Antibody Fv substitutions against a DUF1540 protein

The target is a DUF1540 domain-containing protein from Eubacteriales, possibly a single domain of it.

Target sequence: MSTIQEEFFSGFCRTANETRTVACEYACGTDGSVELTEFGCDFEKCVNSSACLILAQAREHEKQG

Starting Fv, with each chain numbered sequentially: VH: EVQLVESGGGLVQPGGSLKLSCAASGFTISNKYAHWVRQASGKGLEWVGRIYPKRYDYATAYAASMRGRLTISRDDSKNTAFLQMNSLKSDDTAMYYCVIEKAFIFYQWGQGTLVTVSS VL: DIVMTQSPLSLSVTPGEPASISCRSSQSLVASNGVSLVEWYLQKPGQSPQPLIYLASNRLSGVPDRFSGSGSGTDFTLKIIRVEAEDAGTYYCMQRINSPYTFGQGTRLEIK

Predicted complex (target, then binder):
Amino acid sequence: MSTIQEEFFSGFCRTANETRTVACEYACGTDGSVELTEFGCDFEKCVNSSACLILAQAREHEKQG
Amino acid sequence: EVQLVESGGGLVQPGGSLKLSCAASGFTISNKYAHWVRQASGKGLEWVGRIYPKRYDYATAYAASMRGRLTISRDDSKNTAFLQMNSLKSDDTAMYYCVIEKAFIFYQWGQGTLVTVSS
Amino acid sequence: DIVMTQSPLSLSVTPGEPASISCRSSQSLVASNGVSLVEWYLQKPGQSPQPLIYLASNRLSGVPDRFSGSGSGTDFTLKIIRVEAEDAGTYYCMQRINSPYTFGQGTRLEIK
Repeated sequence: MSTIQEEFFSGFCRTANETRTVACEYACGTDGSVELTEFGCDFEKCVNSSACLILAQAREHEKQG
Repeated sequence: EVQLVESGGGLVQPGGSLKLSCAASGFTISNKYAHWVRQASGKGLEWVGRIYPKRYDYATAYAASMRGRLTISRDDSKNTAFLQMNSLKSDDTAMYYCVIEKAFIFYQWGQGTLVTVSS
Repeated sequence: DIVMTQSPLSLSVTPGEPASISCRSSQSLVASNGVSLVEWYLQKPGQSPQPLIYLASNRLSGVPDRFSGSGSGTDFTLKIIRVEAEDAGTYYCMQRINSPYTFGQGTRLEIK
């Protein structure tokens, strides 16, 4: 059974051309894992996702367990 | 083409029961939070409850006004969420909306199904 | 339960003029990282509600930039800098910090 962790990350968003804050949900396993399960950006299929400063922070928060 | 369609509303006597359905098409709800929100005629919005996806064991939460009389469930193989209502009272008369959460927002709303509780 | 109080409850605005709607909460809506968990919804006549603003100030994709949200803590404001006819409807604020999630009582916006 996973538990829920919420985090918020901010950075410059190239798609919006402004600083944005994104809510992120993580599922936390009993093995110490932390997996990103929701990235709360409403820009679907963002062309800048590979260079997204906010997504990079969200990914660095993950843990393998 | 993305739709949420509520069904199962209608006229029921006080003390009666109804089961509402919320069928999704054009997208999958199995990893999404599902909510029910109601609105009495000419009144504001009231959150009724929510069900988590499988990763959180389908855990539920309910507003105090209906606690003990509601059960929210889902069948992910049918892409459908449900609201079982029991011991209905006249002040439960309202439009009932199904809502699917996306990006932490009540993003996708159905058109609603009307429940009327009257003698 | 957190009580959300909107004012005014009704507003009539000439096209092109500004509108401002207040939402006040009975408790702080600030999450541990300083973000306020407030959303704004518009329900047009005969329609289901639609989201406009989340995290107090973030416009959803597709929402016109004449809409803005501001505030922190317990006091929040939705502003429309130049009202258009399509903005008519009832506006609701909602808190997302604690279950049960609660809405304000709504503000009906009419266009003169």

None of these antibodies has been made or tested, and all structures and binding effects are predictions.

The first variant combines heavy Y56→R with light R59→N, and predicted affinity is lower. In the starting design, which remains the baseline, heavy Y56 lies against target S2, I4 and E25 and hydrogen-bonds to E25, while light R59 only grazes target R20 and D42. The variant cannot be placed reliably, so losing the ring is a plausible but unproven cause.

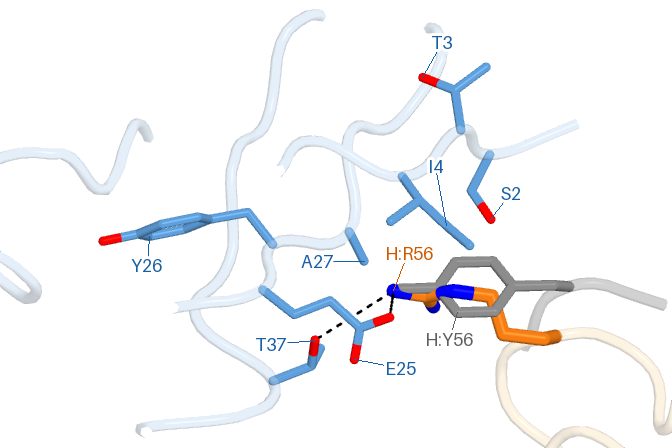
Heavy Y56→R near target S2, I4 and E25, with the old side chain gray, the new one orange and target residues blue. Dashes in these pictures mark polar contacts in a single prediction; the text follows the consensus of the predictions, so the two can differ.

Heavy R55→Y with heavy D57→L is predicted to impair binding severely. The pair removes the arginine's salt bridge to target E25, a charge pairing tyrosine cannot make, and replaces the aspartate resting on target M1. No dependable pose emerges.

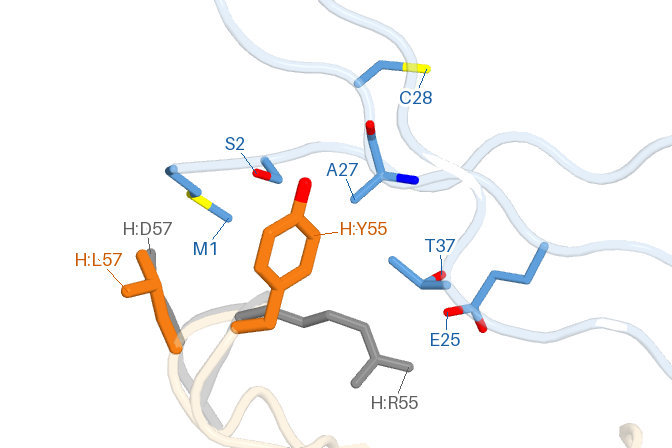
Heavy R55→Y and D57→L, overlaid on the earlier pose, near target M1, E25 and T37.

With heavy Y56→N and light Y54→L, predicted affinity falls. Asparagine offers less surface than tyrosine to target S2 and I4, and leucine lacks the hydroxyl with which light Y54, a framework residue, can hydrogen-bond to target R20 and D42. The pose is uncertain, and either loss could be responsible.

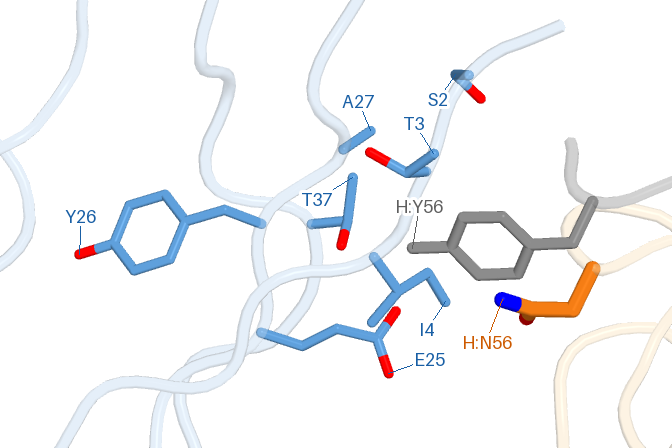
Heavy Y56→N near target S2, I4 and E25.

Heavy R55→Y alone makes the antibody far less likely to bind, by the model, so the earlier large drop needs no help from heavy D57→L. The variant again has no reliable pose, but the arginine's pairing with target E25 and its packing on T37 appear central.

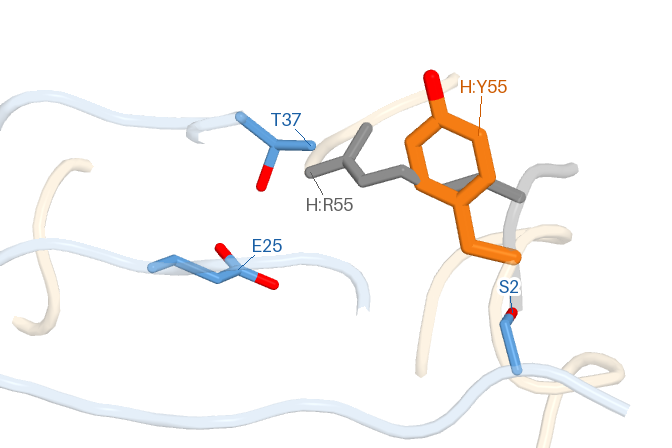
Heavy R55→Y near target E25 and T37.

For heavy A103→K with heavy F104→E, predicted affinity is much lower. In the baseline these CDR-H3 residues sit against target G40, the alanine's backbone hydrogen-bonds to target E38, and the ring covers target A23, C24, E25 and E38. The variant's position is unresolved, though a glutamate among acids and a long lysine in a small space both seem poor fits.

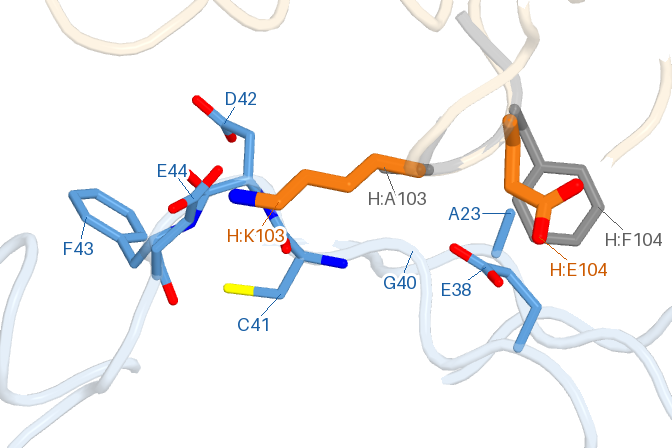
Heavy A103→K and F104→E, overlaid on the earlier pose, near target A23, E38 and G40.

Light S32→K with light N58→Q is predicted to improve binding greatly. The CDR-L1 serine has no lasting contact, whereas lysine reaches target E7 for a salt bridge and lies against F8. In CDR-L2, glutamine keeps the asparagine's hydrogen bond to the target T21 backbone and adds packing on R20 and T21. Either longer side chain may supply the gain, and both enter the baseline.

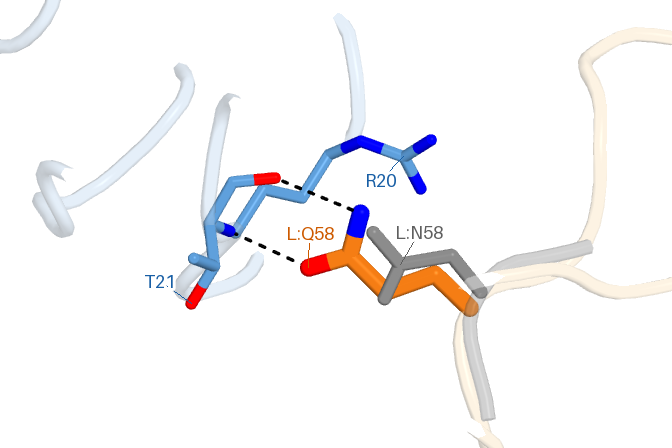
Light N58→Q beside target R20 and T21.

Predicted affinity falls with heavy K102→G and light Y54→F. Glycine gives up the lysine's salt bridge to target E44, and phenylalanine loses the tyrosine's hydrogen bonds to target R20 and D42. Heavy F104 also leaves target E38 and G40, perhaps because glycine loosens CDR-H3. These effects cannot be separated.

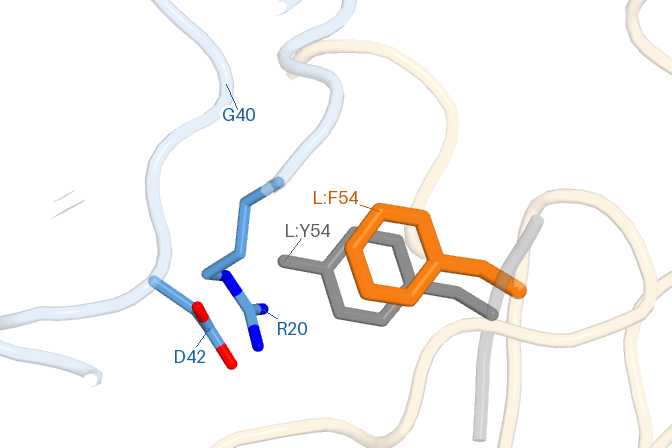
Light Y54→F near target R20, G40 and D42.

Heavy K102→A with light L60→K leaves predicted affinity about the same, and neither is kept. The bridge to target E44 disappears again, while the new lysine settles against target D42, which leucine hardly reaches. Either that bridge is dispensable or the new contact offsets its loss.

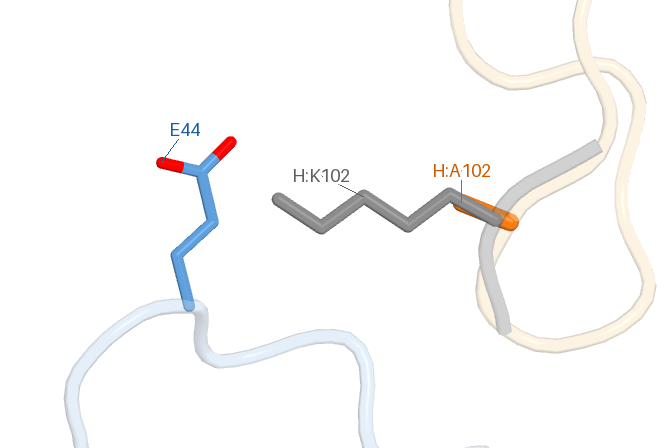
Heavy K102→A near target E44.

Light N33→Y also makes little difference to predicted binding and is not retained. Both side chains lie against target F8, and the asparagine's hydrogen bond to the F8 backbone gives way to one with target E7, apparently an even trade.

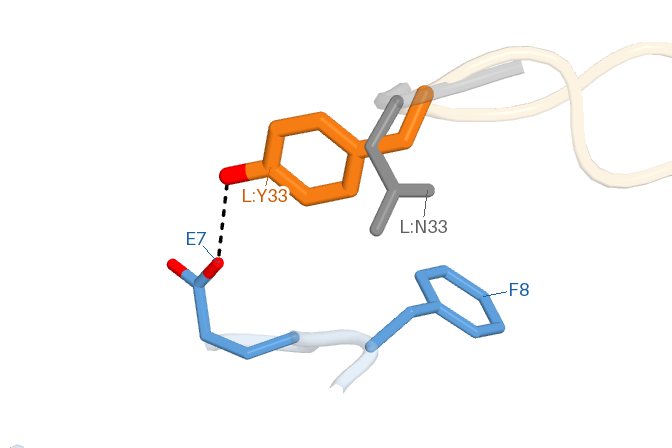
Light N33→Y beside target E7 and F8.

With light V35→Y, the antibody is less likely to bind, by the model. Tyrosine keeps the valine's contact with target F8, reaches T21 and hydrogen-bonds to S10. However, packing is lost between heavy K102 and target E44 and between light Y54 and target D42, suggesting that the larger ring shifts the fit.

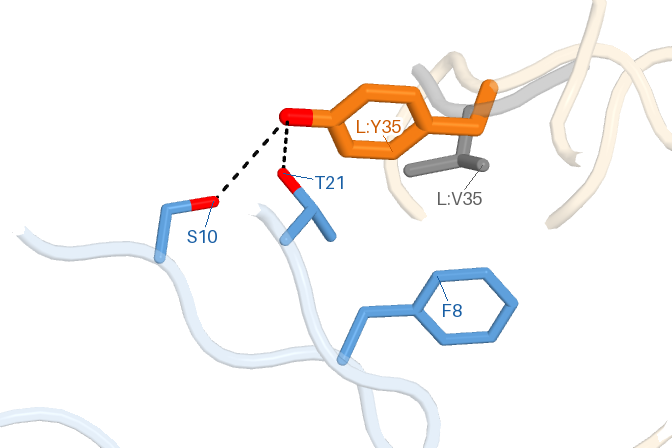
Light V35→Y among target F8, S10 and T21.

Predicted affinity rises with heavy E101→S, which joins the baseline. Neither side chain makes steady contact with the target, so the effect is probably indirect: removing a negative charge may ease the approach to an acidic surface or let CDR-H3 resettle. Heavy K32 gains a salt bridge to target E38, heavy Y56 reaches target A27, and heavy F104 exchanges target A23 for E6, while heavy K102 and A103 lose some packing.

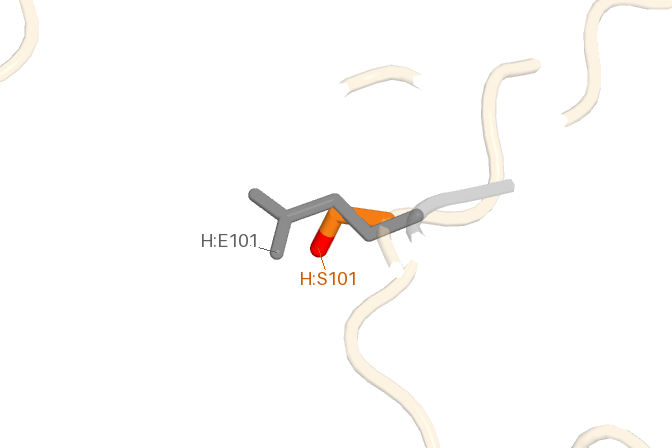
Heavy E101→S, with no target residue close enough to draw.

Light L60→Y is predicted to impair binding. Like leucine, tyrosine only skims target D42. Elsewhere, heavy Y107 gains a hydrogen bond to target E44, but the salt bridges from heavy K32 to target E38 and heavy K102 to target E44 are lost, which may explain the decline.

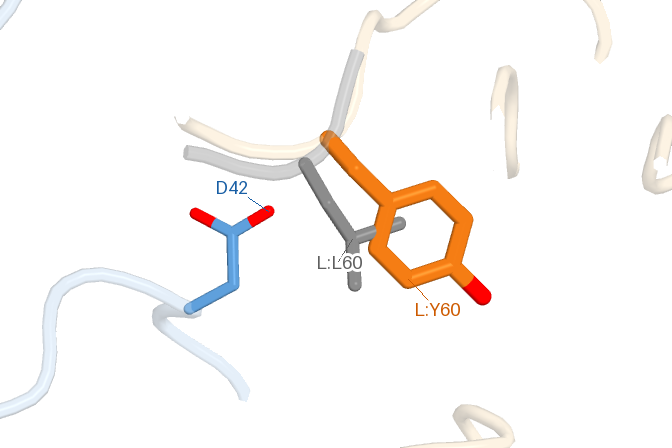
Light L60→Y near target D42.

Heavy R55→K sends predicted affinity sharply down. Lysine keeps the positive charge and the packing on target T37, yet forms no salt bridge to E25, and heavy K32 loses its bridge to target E38. Together with the tyrosine result, this suggests a need for arginine's reach and its broad, hydrogen-bonding guanidinium group.

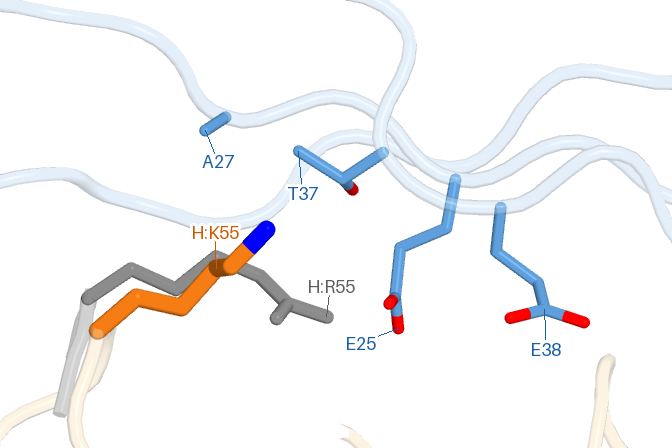
Heavy R55→K near target E25, T37 and E38.

For light N33→K with light L60→R, predicted affinity is higher, and both are carried forward. Lysine preserves the hydrogen bond to the target F8 backbone and adds packing on that residue. Arginine forms a salt bridge with target D42 that leucine cannot, although light Y54 loses its hydrogen bond to the same aspartate. Added positive charge plausibly suits this acidic target, but neither substitution is tried alone.

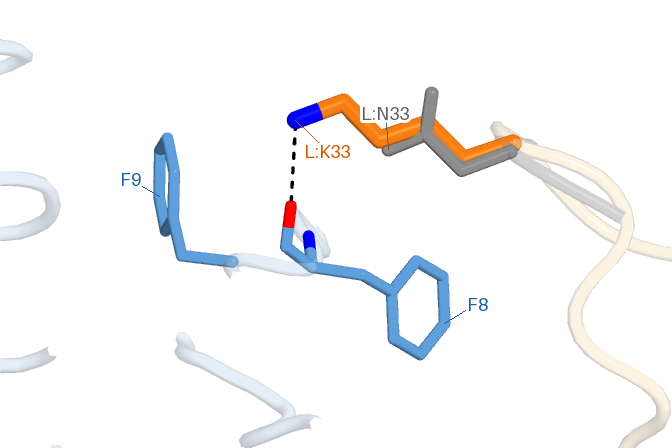
Light N33→K beside target F8 and F9.

Heavy F104→Y with heavy Y107→W lowers predicted affinity. The new tyrosine hydrogen-bonds to target E6 and meets F8 and A23, leaving the phenylalanine's contacts with I4 and E25. Tryptophan keeps the bond to the target D42 backbone but replaces a hydrogen bond to E44 with packing. Heavy Y52 and Y56 also lose packing, hinting at a displaced CDR-H2.

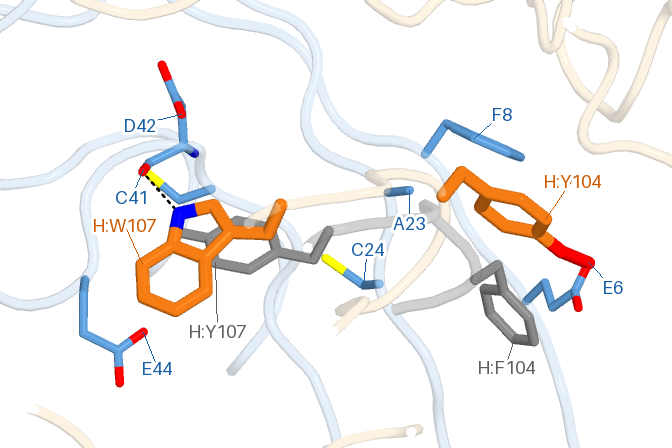
Heavy F104→Y and Y107→W near target E6, F8, A23, D42 and E44.

Predicted affinity is essentially unchanged by heavy N31→D, which is not adopted. Both side chains only brush target E38, probably too loosely for the added charge to matter.

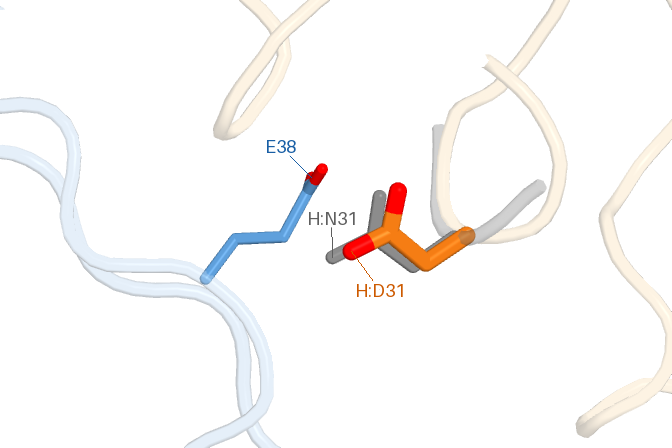
Heavy N31→D near target E38.

On its own, heavy F104→Y is predicted to impair binding. The ring stays on target E6 but leaves I4 and E25, and heavy Y56 again loses target S2 and A27, despite a new salt bridge from heavy R55 to target E38. The added hydroxyl seems to push the ring out of its seat.

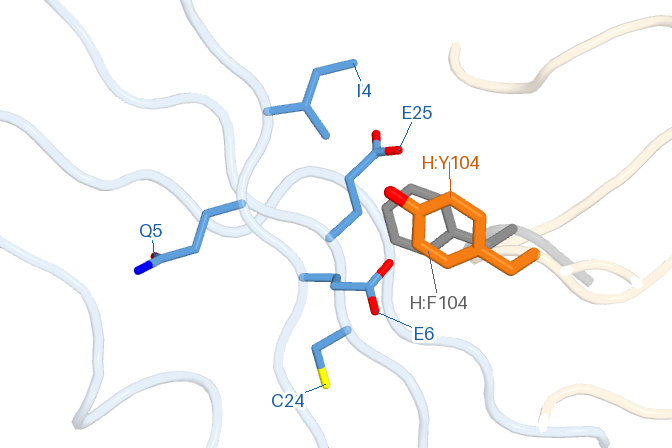
Heavy F104→Y near target I4, E6 and E25.

The best design carries heavy E101→S and light S32→K, N33→K, N58→Q and L60→R. Its predicted affinity is much higher than that of the starting Fv, and its interface is modelled with confidence.

Final sequence: VH: EVQLVESGGGLVQPGGSLKLSCAASGFTISNKYAHWVRQASGKGLEWVGRIYPKRYDYATAYAASMRGRLTISRDDSKNTAFLQMNSLKSDDTAMYYCVISKAFIFYQWGQGTLVTVSS VL: DIVMTQSPLSLSVTPGEPASISCRSSQSLVAKKGVSLVEWYLQKPGQSPQPLIYLASQRRSGVPDRFSGSGSGTDFTLKIIRVEAEDAGTYYCMQRINSPYTFGQGTRLEIK

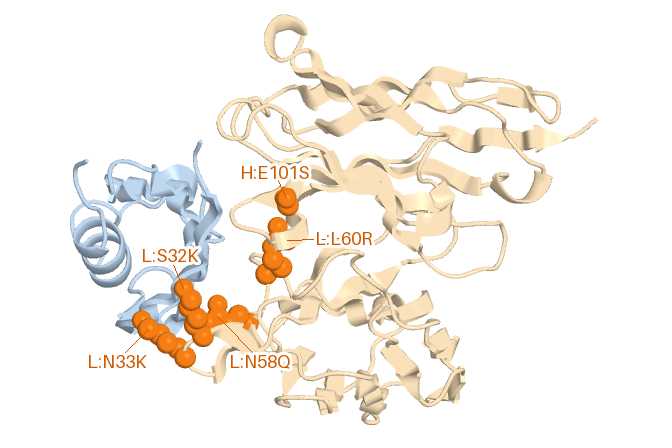
The final complex, with the target pale blue, the antibody pale orange and the substituted side chains as orange spheres.

The predictions favor long, positive side chains facing this target's acids. The clearest requirement is arginine at heavy 55 for target E25, which also takes hydrogen bonds from heavy Y33 and Y56. Heavy K32 pairs with target E38, light K32 with target E7, light R60 with target D42 and light R96 with target E6, though none is assessed alone. The bridge from heavy K102 to target E44 may be more expendable.

Alongside these charges, the model prefers phenylalanine at heavy 104, next to heavy Y52 and Y56 on target I4, and compact valine at light 35 against target F8. Light Y54 and Q58 supply polar groups for target R20 and the T21 backbone, and serine is favored over glutamate at heavy 101. The substitutions to avoid, by these predictions, are lysine or tyrosine at heavy 55, tyrosine at heavy 104, light 35 or light 60, and the lysine–glutamate pair at heavy 103 and 104.